# Tuning a minibinder against a c-type cytochrome

The target was a c-type cytochrome from Chengkuizengella.

Target sequence: MSKMKKVFIIISLITIFTTACGDNNNVSEENQTSTAVDKNSPAYEIYQQNGCISCHGTDLEGKMGSLTNLQDVGARLNEDEIKNTLLNGKTGTVMPAYGESLSEEDIDTLTSWLSENQ

Starting binder: DIITIISRAIIAAARSGNPEEMLKLLKEILEFRIKLKKEGNDEDIRIVDMFIDLLIDLIREAEEEESHHN

Backbone model:
Amino acid sequence: MSKMKKVFIIISLITIFTTACGDNNNVSEENQTSTAVDKNSPAYEIYQQNGCISCHGTDLEGKMGSLTNLQDVGARLNEDEIKNTLLNGKTGTVMPAYGESLSEEDIDTLTSWLSENQ
Amino acid sequence: DIITIISRAIIAAARSGNPEEMLKLLKEILEFRIKLKKEGNDEDIRIVDMFIDLLIDLIREAEEEESHHN
Repeated sequence: MSKMKKVFIIISLITIFTTACGDNNNVSEENQTSTAVDKNSPAYEIYQQNGCISCHGTDLEGKMGSLTNLQDVGARLNEDEIKNTLLNGKTGTVMPAYGESLSEEDIDTLTSWLSENQ
Repeated sequence: DIITIISRAIIAAARSGNPEEMLKLLKEILEFRIKLKKEGNDEDIRIVDMFIDLLIDLIREAEEEESHHN
């Protein structure tokens, strides 16, 4: 399967959808996995609105290898380490810094939420 | 015009066949998304998110090809 053919097809679809779609798409329901993630919580809303799903997954499963899995991150990192990662990103990875875009309250909400995942 | 700029960058990175070039581009796009979020530009965020998903798929495919040589 050619990567370039797949790239052209996907880019063409994006162009068509952005022209035809107007705007304001909400996430429809669709979450029927057996995960314990509460998708109605304030923490999950921050997680979703800031694009974390693209790399970390809808169910925190990780989409770019095991280091992006957040389902047990509280077993690997303490709260200070999680907060530092959110504030400053992670050197040597694609994880960006959110300290200037997220409020301290939102950072603390995400940190507490993630630390509970054992 | 953002569609054109990002599309050209993704095509160029994919032609290189180098996962590190794609990862570098991904970080730049993620940082750009943060800027759009601060500006409240939700429409461009939706477009950028589609490109982020595409680039992640391309990176995963490129890494699979490297592992197949073993």

All structures and binding outcomes here were computed, and none was measured.

## Lys37→Arg, Asn41→Arg, Glu61→Ala

Per the model, these changes probably left affinity unaltered. Lys37 had rested against the target's Gln49, whereas arginine, with more donor groups, hydrogen-bonded to both Gln49 and Asn50. As the binder shifted, Ala61 gave up a salt bridge to the target's Lys6, perhaps cancelling that gain. Arg41 found no partner.

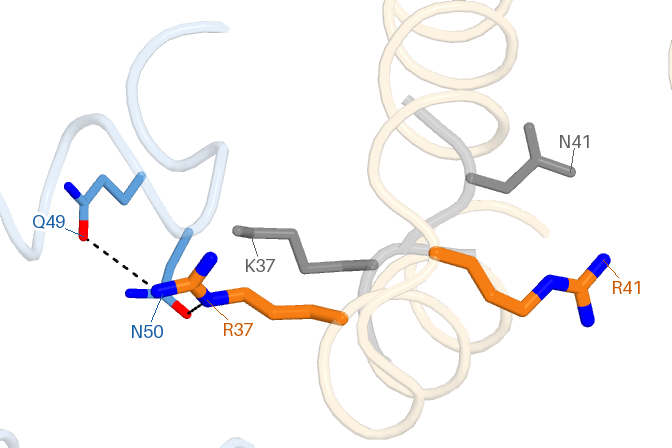
Lys37→Arg and Asn41→Arg near the target's Gln49 and Asn50, with old side chains gray, new ones orange and target residues blue. Here and below, any dashes link polar atoms that lie close in one sampled model; the discussion ignores those that don't recur across predictions.

## Glu43→Gln, Met50→Ile, Phe51→Leu, Asp53→Lys

This mutant was expected to bind about as avidly as the working design, still the starting sequence. In helix 3, Leu51 preserved contact with the target's Ile14, while Ile50 only grazed it. Lys53 lost a hydrogen bond to the target's Ser54, suggesting that bond was dispensable.

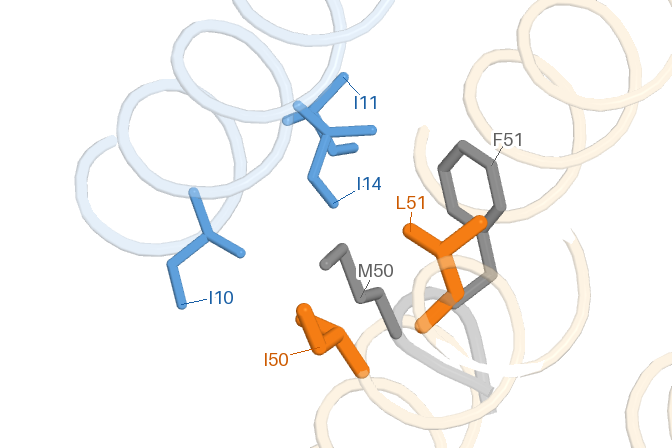
Phe51→Leu and Met50→Ile with the target's Ile10, Ile11 and Ile14.

## Leu30→Met, Glu31→Arg, Arg60→Ala

The predicted interaction suffered with these changes. In helix 2, Leu30 had lain against the target's Val94 and Pro96; methionine traded Val94 for Cys55. Arg31 made no lasting contact, and Ala60 could not replace arginine's hydrogen bond to the target's Lys63 backbone. Either the altered packing or the missing bond may have mattered.

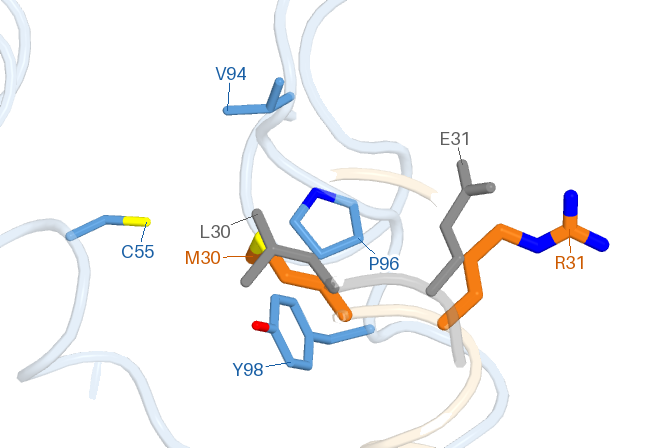
Leu30→Met and Glu31→Arg with the target's Cys55, Val94, Pro96 and Tyr98.

## Ile10→Arg, Lys37→Ser, Leu58→Trp

These changes made modelled binding weaker. Ser37 hydrogen-bonded to the target's Gln49 backbone, but neither charged Arg10 nor bulky Trp58 kept contact with its Val7. The binder shifted and its Ile11 left the target's Ile11, so lost hydrophobic packing plausibly outweighed the new contacts.

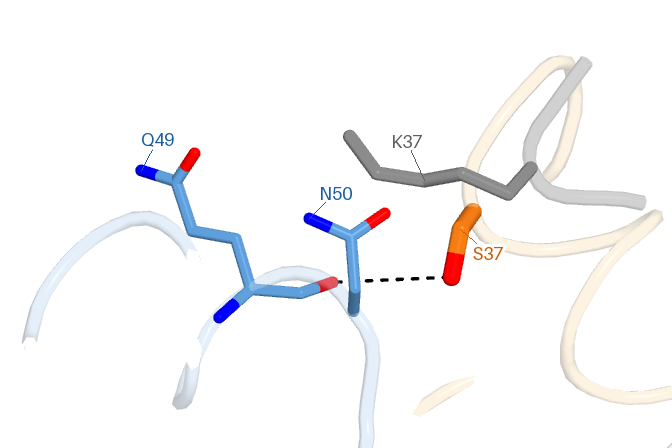
Lys37→Ser with the target's Gln49 and Asn50.

## Lys37→Arg, Ile56→Val, Glu65→Ala

Predicted binding after these changes was about the same. Arg37 hydrogen-bonded to the target's Asn50 in a shifted pose. The smaller Val56 kept the target's Met64 but released Ser54 and Cys55, and Ala65 forfeited a salt bridge to its Lys3. Gains and losses may have balanced.

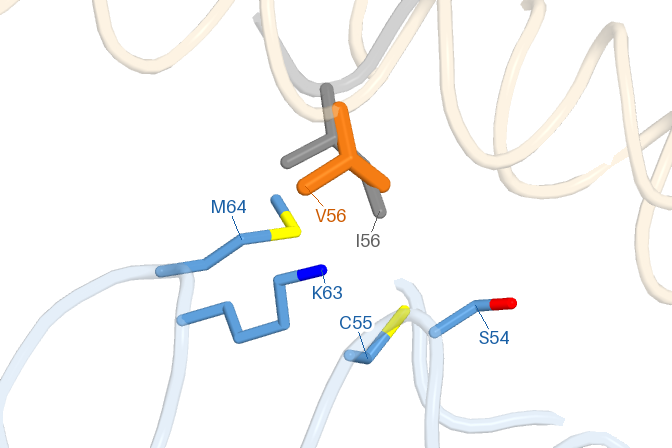
Ile56→Val with the target's Ser54, Cys55, Lys63 and Met64.

## Arg33→Thr, Arg46→Gly

Per the model, this pair probably lowered affinity sharply, and no reliable bound arrangement emerged. From helix 2, Arg33 had hydrogen-bonded to the target's Gln49 backbone and lain against Gly51, a reach threonine lacks. Arg46 had only brushed the target, though glycine there could have destabilized helix 3.

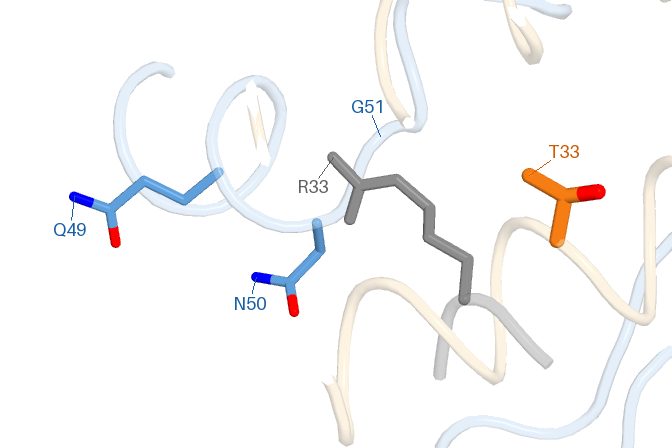
Arg33→Thr, overlaid on the earlier pose, with the target's Gln49, Asn50 and Gly51.

## Arg33→His, Ile56→Val, Ala62→Gly

This mutant was expected to bind less avidly than the working design. His33 made no lasting contact, and the binder's Lys37 left the target's Gln49. Val56 stayed against the target's Met64, Gly62 lost a faint contact, and the binder's Arg60 approached the target's like-charged Lys63. Losing Arg33 was a plausible cause, though not an isolated one.

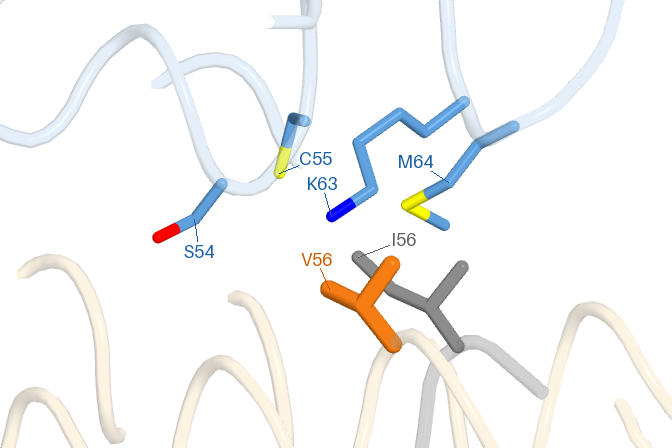
Ile56→Val beside the target's Ser54, Cys55, Lys63 and Met64.

## Arg15→Phe, Arg33→Gln, Leu54→Ile, Leu58→Met

The modelled interaction suffered with these changes. Gln33, although a hydrogen-bond donor, merely grazed the target's Gly51. Packing along the target's N-terminal helix also thinned as the binder moved: Phe15 lost Met4, Ile54 lost Ile10 and Ile11, and Met58 lost Val7.

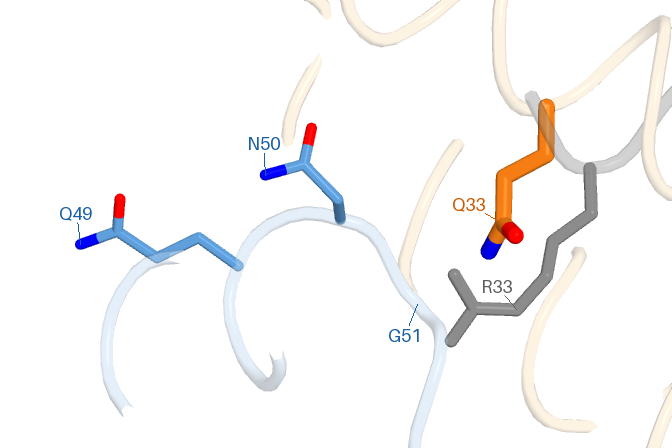
Arg33→Gln with the target's Gln49, Asn50 and Gly51.

## Arg15→Tyr, Arg33→Gln, Lys38→Leu

These changes made predicted binding weaker. Tyr15 and Leu38 retained their contacts with the target's Met4 and Ser101, respectively. Gln33 again missed the target's Gln49 backbone, and the binder's Lys37 again left Gln49, pointing to arginine's length and donor groups as important at position 33.

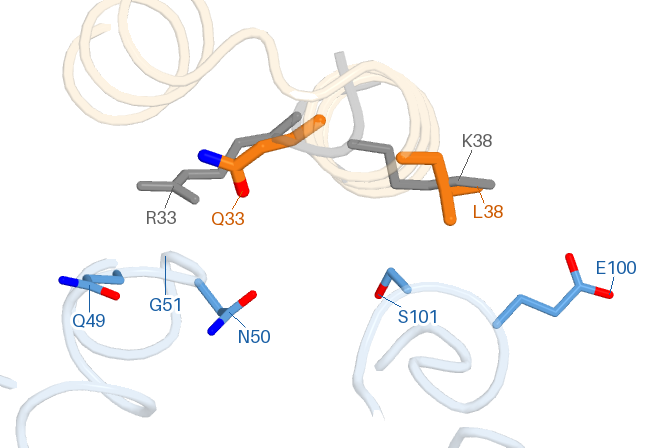
Arg33→Gln and Lys38→Leu with the target's Gln49, Asn50, Gly51, Glu100 and Ser101.

## Pro19→Leu, Lys37→Arg, Asp57→Ser, Glu61→Ala

Predicted binding after these changes was stronger, and this mutant became the working design. In a shifted pose, Arg37 hydrogen-bonded to both the backbone and side chain of the target's Gln49, while Ala61 lost the salt bridge to its Lys6. That pair had brought no gain alongside Arg41, so Leu19 or Ser57 may have helped indirectly, although neither held a target contact.

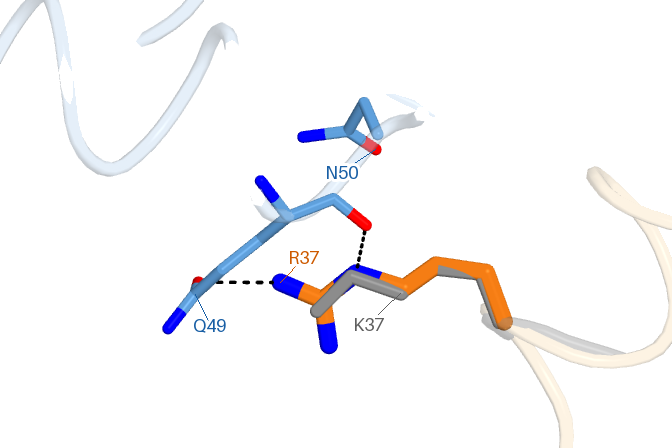
Lys37→Arg with the target's Gln49 and Asn50, the old binder overlaid on the new pose.

## Ile56→Val, Glu63→Gln

Per the model, this pair probably boosted affinity, and both changes were kept. Glu63 had been unengaged, but glutamine's amide, which can donate hydrogen bonds, bonded to the target's Met64 backbone and nestled against that residue. Val56 exchanged the target's Ser54 and Cys55 for Lys63 while keeping Met64. Since valine had appeared before without a gain, Gln63 seemed the likelier contributor.

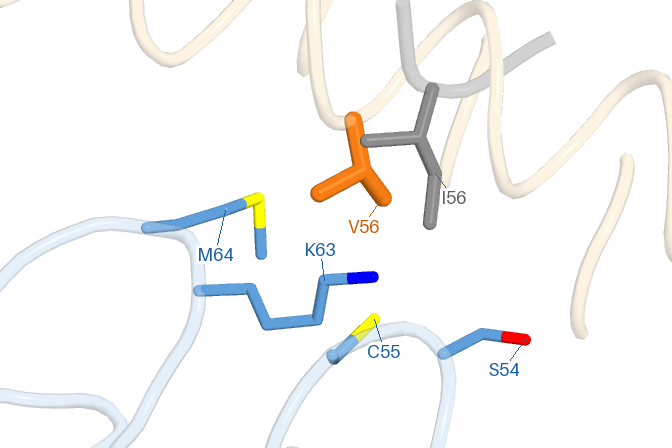
Ile56→Val near the target's Ser54, Cys55, Lys63 and Met64.

## Arg33→Gly, Ile34→Leu, Lys38→Glu

This mutant was expected to bind far less avidly than the working design, and could not be placed reliably on the target. Glycine removed the side chain that had bonded to the target's Gln49 backbone. Ile34 had touched the target's Pro96 and Tyr98, and Lys38 its Ser101; without a pose, their replacements could not be judged.

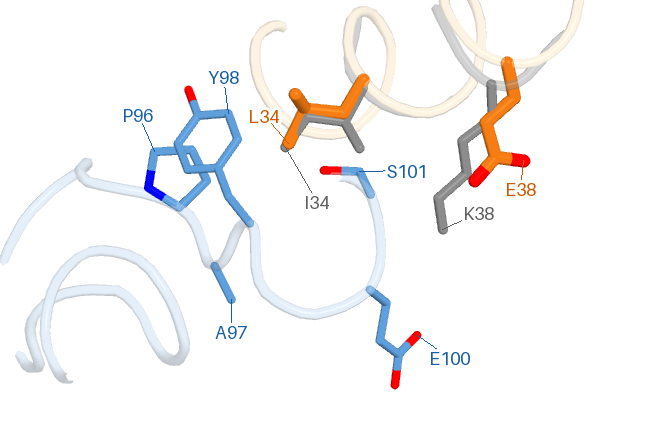
Ile34→Leu and Lys38→Glu, overlaid on the earlier pose, with the target's Pro96, Ala97, Tyr98, Glu100 and Ser101.

## Ile34→Ser, Glu43→Gly, Ile59→Val

The predicted interaction suffered heavily with these changes. Small, polar Ser34 lost the target's Pro96 and scarcely reached Tyr98, probably leaving their nonpolar rings uncovered. Val59 still met the target's Met64, while Gly43 gave up only a faint contact but may have loosened helix 3.

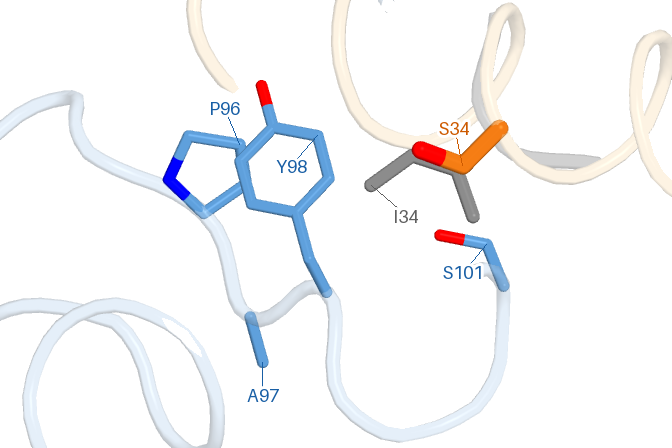
Ile34→Ser with the target's Pro96, Ala97, Tyr98 and Ser101.

## Arg33→Leu, Ile34→Leu, Ile47→Glu, Leu58→Val

These changes made modelled binding much weaker. Leu34 preserved contact with the target's Pro96 and Tyr98, but nonpolar Leu33 could not bond to its Gln49. In a shifted pose, Glu47 lost the target's Lys3 and Val7, and Val58 lost Thr18. Losses at both sites probably added up.

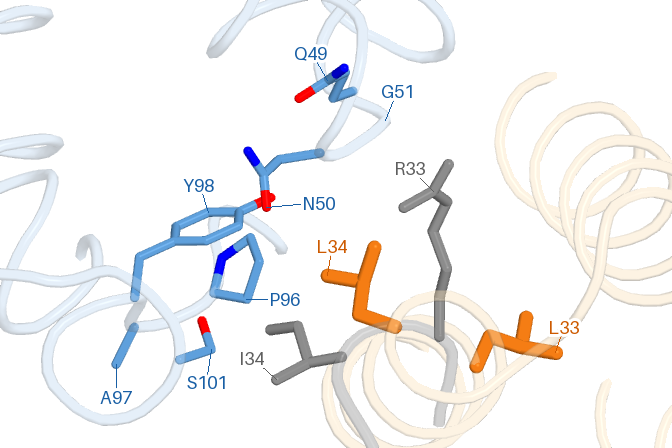
Ile34→Leu and Arg33→Leu with the target's Gln49, Asn50, Gly51, Pro96, Tyr98 and Ser101.

## Ala62→Ile, Glu66→Ile, Ser67→Ala

Predicted binding after these changes was stronger, and all three entered the working design. These positions, late in helix 3, had no lasting target contact before or after, and the binder's Gln63 even lost its packing against the target's Met64. The contacts did not explain the gain.

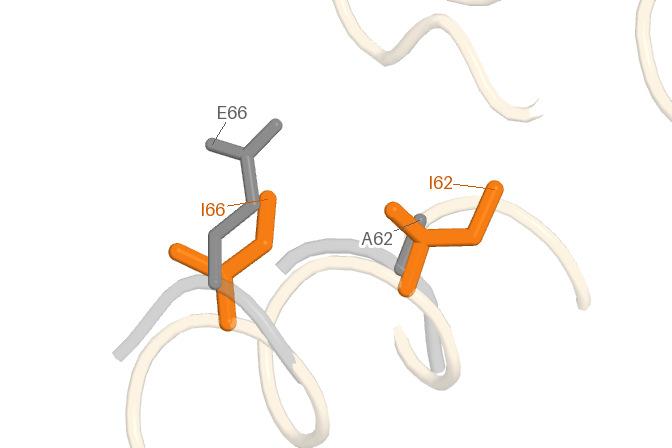
Ala62→Ile and Glu66→Ile, with no target residue close enough to draw.

## Ile2→Thr, Ala13→Val, Phe32→Asp

Per the model, these changes probably lowered affinity. None of the positions engaged the target, yet the binder's Ile3 lost the target's Lys6 and Val7, and its Phe51 also lost Val7. Replacing hydrophobic side chains with polar ones may have disturbed the binder's own packing.

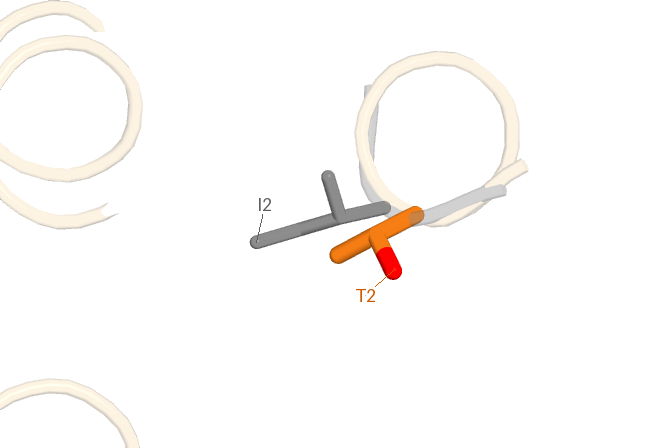
Ile2→Thr, with no target residue near enough to show.

## Asp1→Tyr, Asp44→Glu, Ile47→Met

This mutant was expected to bind far less avidly than the working design. Asp1 and Asp44 had formed salt bridges to the target's Lys6 and Lys3, respectively; both vanished, although Glu44 kept its charge. Met47 lost the target's Lys3 and Val7, and the binder shifted, suggesting that shape mattered here as well as charge.

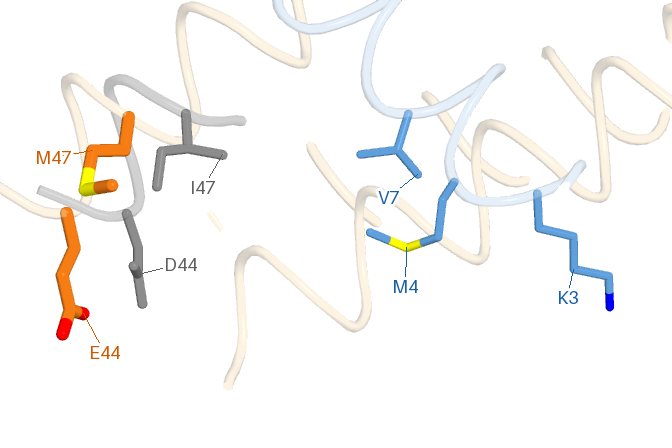
Ile47→Met and Asp44→Glu with the target's Lys3, Met4 and Val7.

## The resulting design

The best design carried Pro19→Leu, Lys37→Arg, Ile56→Val, Asp57→Ser, Glu61→Ala, Ala62→Ile, Glu63→Gln, Glu66→Ile and Ser67→Ala. It was predicted to bind far better than the start, with a confidently modelled interface.

Final binder: DIITIISRAIIAAARSGNLEEMLKLLKEILEFRIKLRKEGNDEDIRIVDMFIDLLVSLIRAIQEEIAHHN

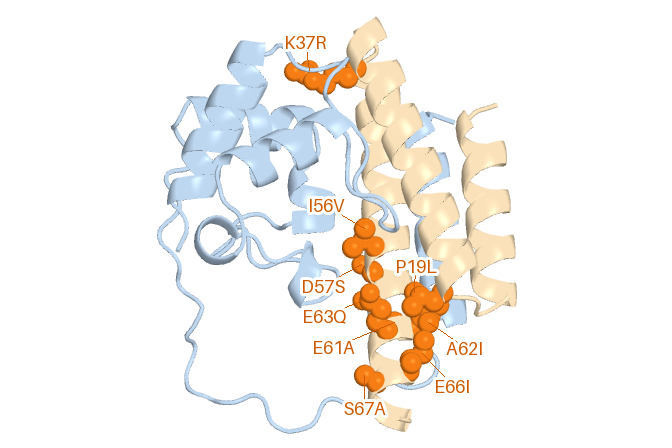
The final complex, with the target pale blue, the binder pale orange and changed side chains as orange spheres.

## What this target wants

The predictions favored long hydrogen-bond donors facing the target's Gln49 and Asn50: Arg33 above all, with Arg37 beside it. They favored hydrophobic binder residues at 23, 26, 30 and 34 over the target's Val94, Pro96 and Tyr98, and at 56 and 59 against its Met64, whose backbone bonded to the binder's Gln63.

Along the target's N-terminal helix, they favored nonpolar side chains at binder positions 3, 11, 47, 50, 51, 54 and 58, with Asp1 and Asp44 pairing with the target's lysines.

Because changes came in groups, individual blame remained inferred. Still, the predictions argued against replacing Arg33, putting a small polar residue at 34, disturbing Ile47 and the two aspartates, or introducing glycine into the helices.